Designing a minibinder against a DUF6566 domain-containing protein

The target was a DUF6566 domain-containing protein.

Target sequence: MQNQQEAQVRDPYRGHEIRVWARRNDSGAWRDEVQVYVGGERIELVVPAADGPDWMTENEALLAGVERGRYMVDKRIDDD

Starting binder: PMTLKELALKIIEEALEFLKENSPSDAHKEFREKLEELKKEIEEEEDIDEDLAKAVRLWYKSMFKHWFEQQQ

Nothing was measured in the laboratory; all structures and effects on binding were computed.

Together, L4->D, E14->M and F64->Y in the binder greatly weakened predicted binding. Binder L4 had rested on target V66, E14 had hydrogen-bonded to target N59, and F64 had grazed target M56. The variant could not be placed reliably, so the cause was uncertain, but a charge beside V66 and a lost hydrogen bond were plausible costs.

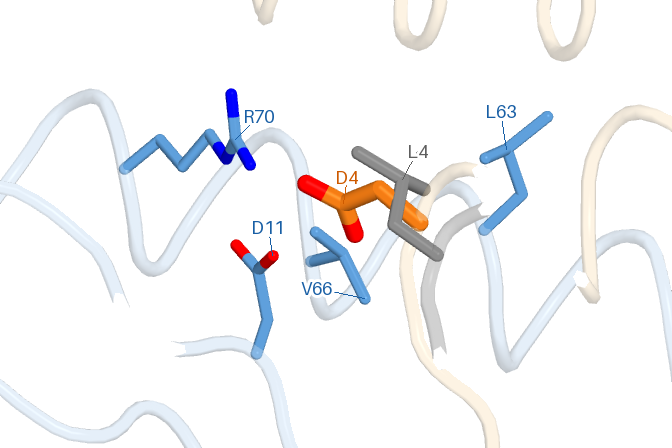
L4->D overlaid on the earlier pose near target D11, V66 and R70, with the old side chain gray, the new one orange and target residues blue. Each close-up shows one of several predicted models, with close polar atoms joined by dashes; a bond that most other predictions lack is treated as absent in the text.

For predicted binding, L7->E with F68->M was very harmful. Binder L7 had nestled against target N59, L62 and L63, and F68 against target M56. No dependable complex emerged, perhaps because burying a carboxylate beside two leucines is costly.

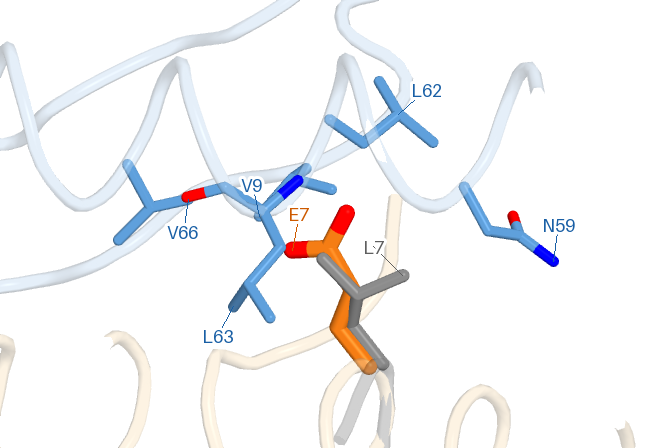
L7->E overlaid on the earlier pose near target N59, L62 and L63.

The complex bearing L7->Y, K10->Q and K61->S was predicted to be far looser, with no trustworthy pose. Tyrosine may have crowded the site of binder L7, while the other changes shortened side chains that had touched target N59 (from K10) and target W55 and E60 (from K61).

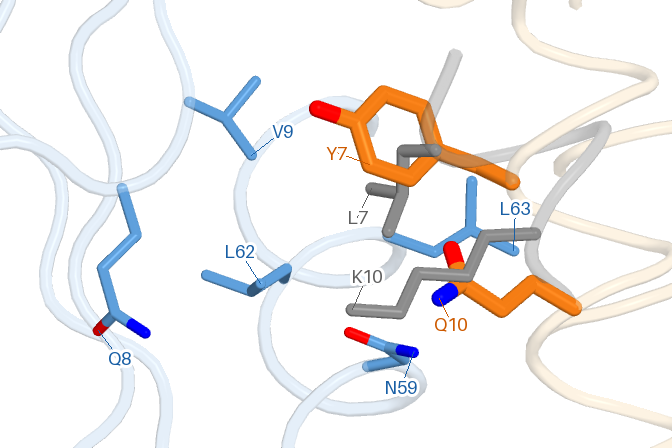
L7->Y and K10->Q beside target N59, L62 and L63.

Introducing P1->L and R57->W sharply decreased predicted affinity. Binder P1 had leaned on target R10, while R57 had lain across target L63, A64 and E67, forming a salt bridge with the last. The new geometry was uncertain, but tryptophan could not have supplied that charge pair.

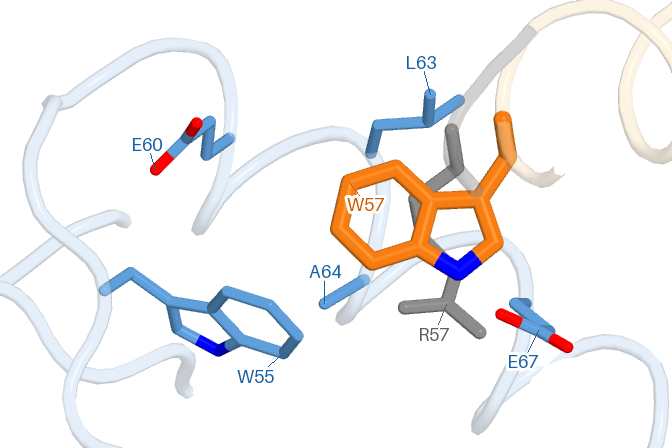
R57->W among target W55, E60, L63, A64 and E67.

When L7->V and I11->Q were applied, modelled binding fell steeply and no clear pose remained. Both original residues had contacted target N59 and L63. A polar amide at binder position 11 may have been a poor partner for the leucine.

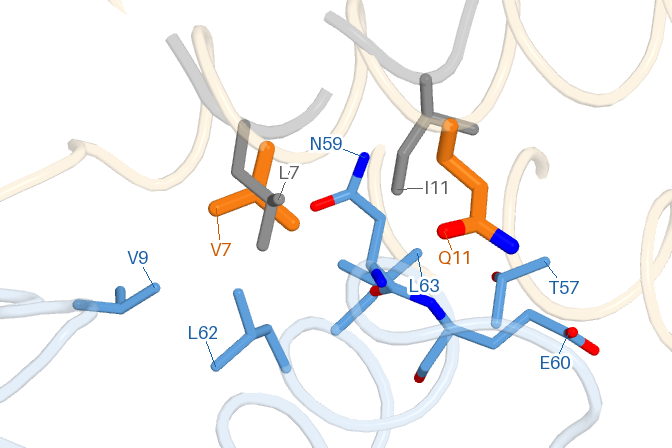
L7->V and I11->Q near target N59, L62 and L63.

The variant with P1->H, V56->A and Y60->F was predicted to bind about as well as the working design, still the starting sequence. Binder H1 kept the contact with target R10, A56 gave up a marginal one with target L63, and F60 stayed against target E60 without tyrosine's hydrogen bond to target T57. Elsewhere, binder F68 left target M56, and binder E50 gained a salt bridge to target R70 that may have offset the losses. The changes were not kept.

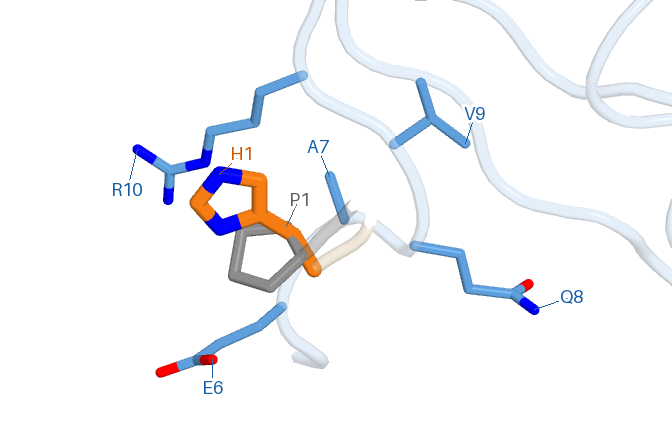
P1->H beside target Q8, V9 and R10.

L7->V, I11->V and F64->Y in the binder strengthened predicted binding, and all three entered the working design. Both valines retained contact with target N59 and L63, and V7 also with target L62, so smaller nonpolar groups seemed sufficient there. Binder Y64 settled against target W55, where phenylalanine had only brushed target M56, although binder F68 lost its own M56 contact. No single change could take the credit. L7->V and F64->Y had each appeared in a failed design, which suggested that their companions had caused those failures.

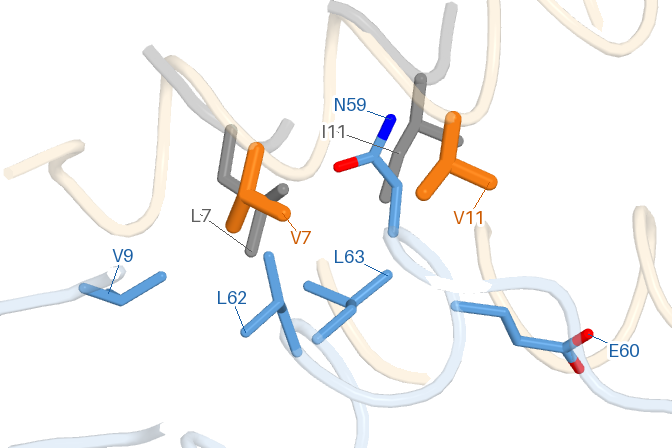
L7->V and I11->V beside target N59, L62 and L63.

For modelled binding, K10->P alone was severely damaging and left no reliable pose. Binder K10 had touched target N59 from within the first helix. Proline lacks the backbone NH that a helix uses for hydrogen bonding, so it probably distorted this segment as well as removing the lysine's contact.

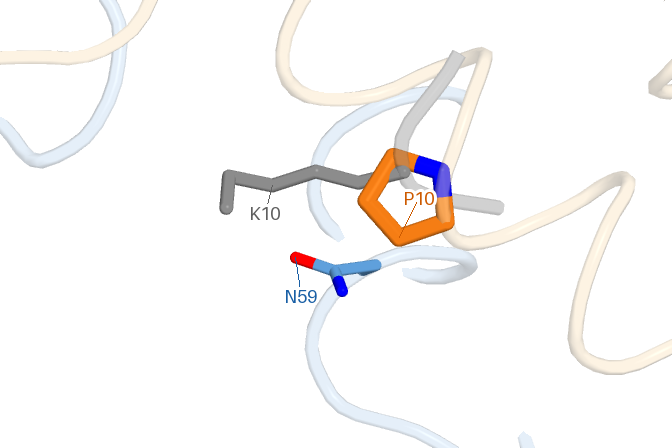
K10->P next to target N59.

With L4->P, E14->D and V56->Y, the complex was expected to be much looser, and its arrangement was unresolved. Binder L4, E14 and V56 had met target V66, N59 and L63, respectively. Proline may have covered V66 poorly, aspartate may have fallen short of the N59 hydrogen bond, and tyrosine may have been too large.

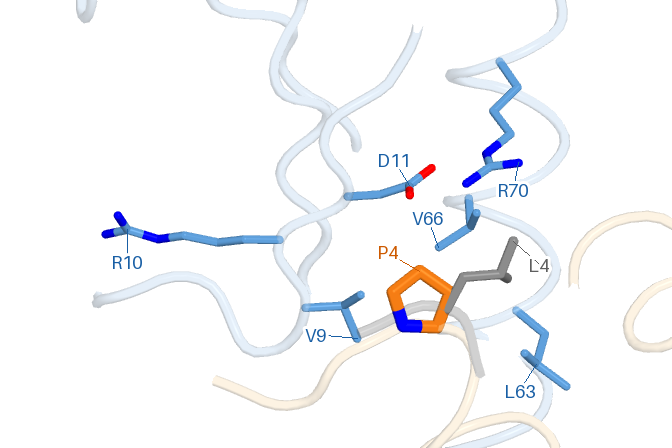
L4->P near target D11, V66 and R70.

Introducing A8->T and V56->I left predicted affinity about the same, and neither was retained. Binder T8 only skimmed target L63, as alanine had, while I56 lost valine's steady contact with it. A new salt bridge between binder E50 and target R70 brought no evident net gain.

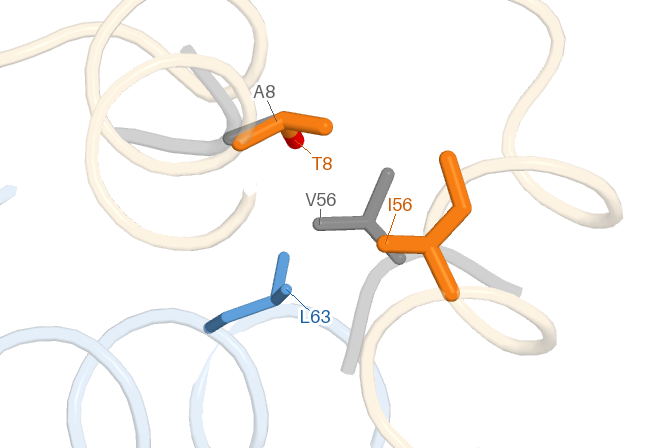
A8->T and V56->I with target L63.

Once V11->H and E14->I were applied, computed binding dropped sharply, with no convincing placement. The pair put a polar ring where binder V11 had met target N59 and L63, and a hydrocarbon where binder E14 had hydrogen-bonded to target N59. Either mismatch could have been responsible.

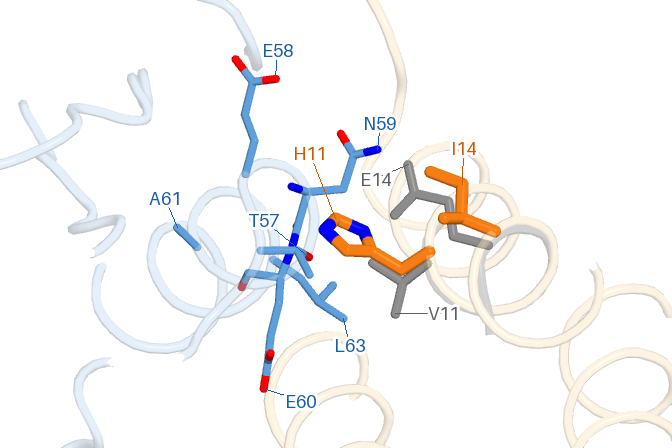
V11->H and E14->I overlaid on the earlier pose near target T57, N59 and L63.

Set against the working design, the V7->Y, E50->L and V56->W variant was a far weaker predicted binder, lacking a dependable pose. Both binder valines had touched target L63, and E50 had lain against target R70. This second failure involving tyrosine at position 7 hinted at limited room around L63, though neither design isolated that change.

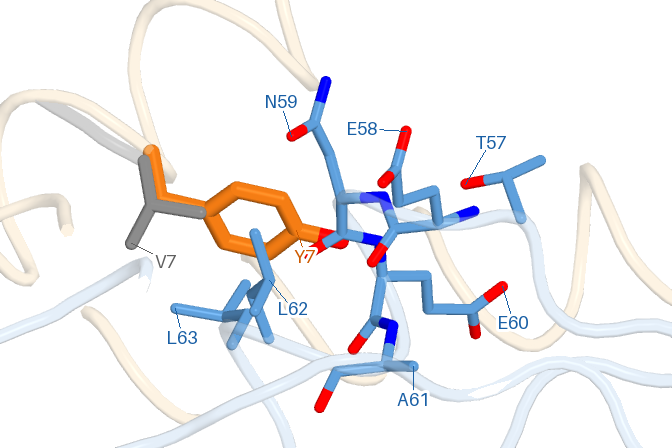
V7->Y overlaid on the earlier pose near target N59, L62 and L63.

A8->M in the binder left predicted binding essentially as it was and was not carried forward. Despite its length, methionine made only glancing contact with target L63, like alanine and threonine before it, suggesting that this position lay at the margin of the interface.

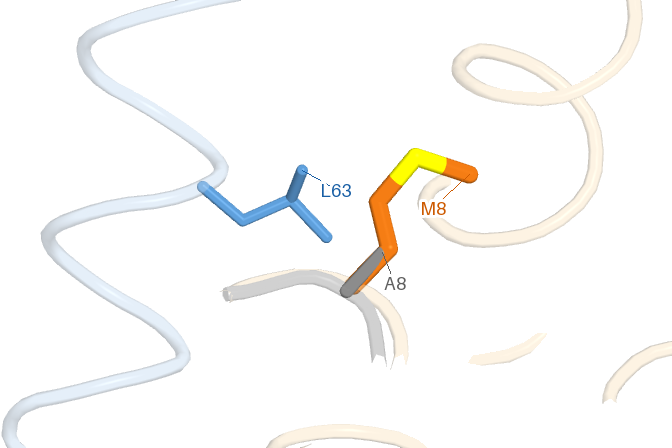
A8->M with target L63.

For predicted binding, E50->S with K61->R was beneficial, and both joined the working design. In the binder's third helix, E50 had touched target R70 but also sat near the negative charge of target D74. Serine removed that likely repulsion and hydrogen-bonded to R70. Binder K61 had simply rested on target E60, whereas arginine formed a salt bridge with it and reached target P53. These gains apparently outweighed the loss of a backbone hydrogen bond between binder K54 and target E67.

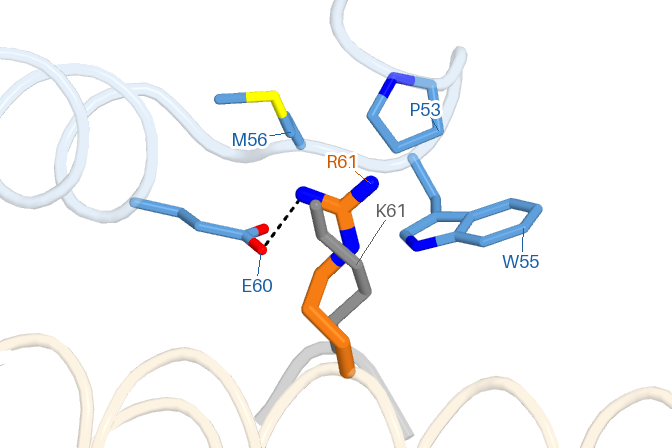
K61->R near target P53, W55 and E60.

The complex carrying M2->A and S50->Y was modelled as looser. Binder A2 preserved the backbone hydrogen bonds to target Q8 and R10 but lost methionine's packing against target V9. Binder Y50 leaned on target R70 without serine's hydrogen bond. Either loss may have mattered, and a new contact between binder E14 and target T57 did not compensate.

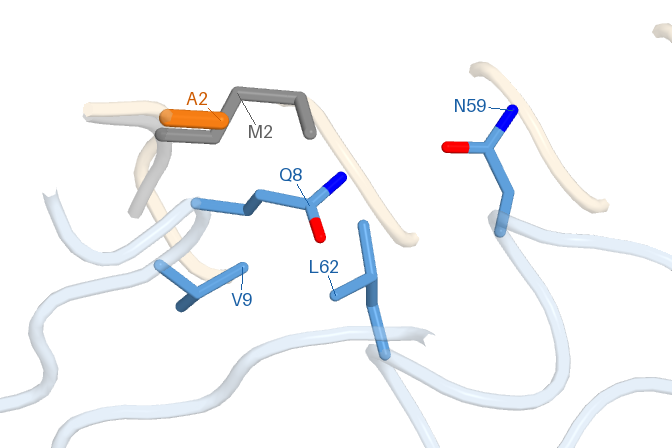
M2->A near target Q8, V9 and L62.

Introducing L4->V, S50->W and R61->W lowered predicted affinity. Binder V4 touched target D11 as well as V66, W50 spread over target L63, V66, E67 and R70, and W61 lay on target P53 and W55. However, the hydrogen bond to target R70 and salt bridge to target E60 disappeared, and binder V56 left target L63. Broader packing seemed a poor exchange for those polar interactions.

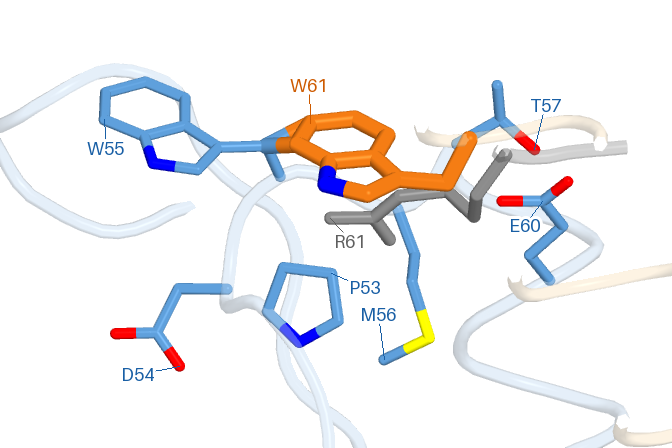
R61->W near target P53, W55 and E60, with the old binder overlaid on the new pose.

When R57->H was applied, predicted binding went up, and the change was kept. Arginine had contacted target E60, A64 and E67, with a salt bridge to E67. Histidine touched all three, added target W55 and L63, and hydrogen-bonded to both glutamates. Meanwhile, binder E14 gained contact with target T57 and binder V56 lost contact with target L63. Since this change came alone, the salt bridge was evidently replaceable. A compact ring able to hydrogen-bond seemed to suit this partly acidic, partly nonpolar site better.

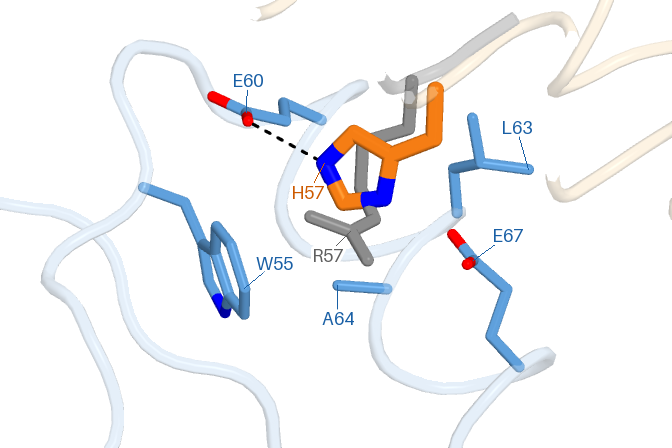
R57->H among target W55, E60, L63, A64 and E67.

S23->P and I48->P in the binder's loops greatly weakened predicted binding. Before and after, position 23 had no steady target contact and position 48 only grazed target R70, so their contacts did not explain the result. The prolines may have shifted the helices: binder Y64 moved from target M56 to W55, while binder E14 and H57 lost packing against target T57 and W55, respectively.

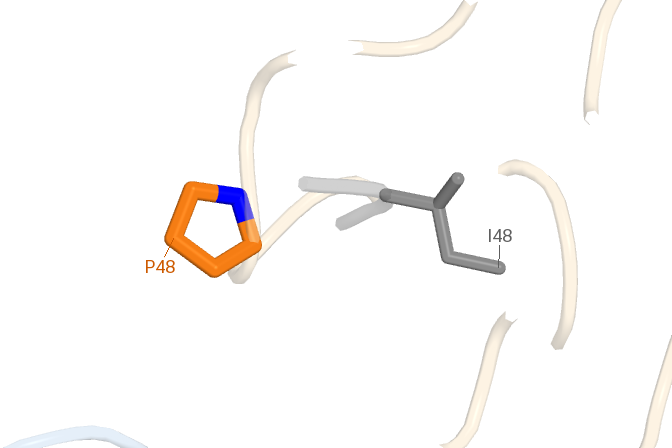
I48->P with the old binder overlaid on the new pose and no target residue near enough to draw.

For computed binding, combining L4->S, K10->R and Y60->W was very harmful. Binder S4 stayed on target V66 and added hydrogen bonds to target D11 and R70, while binder R10 still touched target N59. Binder W60 hydrogen-bonded to target E60 in place of T57, and binder H57 lost its own bond to E60, possibly through competition. Binder D47 and I48 gained polar contacts with target R70, but D47 also approached the like-charged target D11. The new bonds apparently did not repay these disturbances.

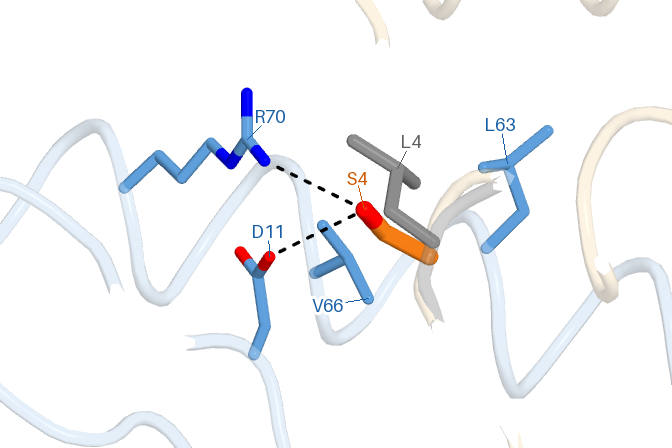
L4->S near target D11, V66 and R70.

The best design overall carried L7->V, I11->V, E50->S, R57->H, K61->R and F64->Y. It had a confidently modelled interface and was predicted to bind far better than the start.

Final binder: PMTLKEVALKVIEEALEFLKENSPSDAHKEFREKLEELKKEIEEEEDIDSDLAKAVHLWYRSMYKHWFEQQQ

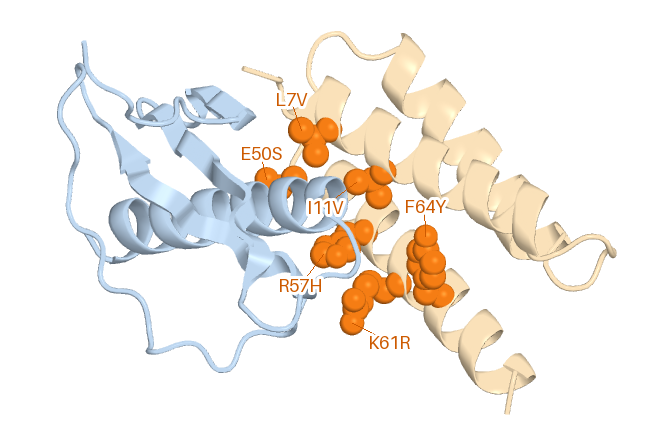
The final complex, with the target pale blue, the binder pale orange and side chains that differ from the start as orange spheres.

The predictions favored a binder that paired its backbone at M2 with target Q8 and R10 and covered target V9, L62, L63 and V66 with aliphatic side chains, namely M2, L4, V7 and V11. Around that patch they favored well-placed polar groups: binder E14 for target T57 and N59, a small neutral S50 for target R70, H57 between target E60 and E67, and a positive R61 for target E60. The binder's aromatic Y60 met target T57 and E60, while Y64 and F68 covered target M56. Binder position 8 tolerated substitution without benefit. Although most changes were judged in groups, the predictions argued against new prolines, charged or polar groups at binder positions 4, 7 and 11, and large aromatic rings at positions 7, 50, 56, 57 and 61, particularly where they displaced a hydrogen bond or salt bridge.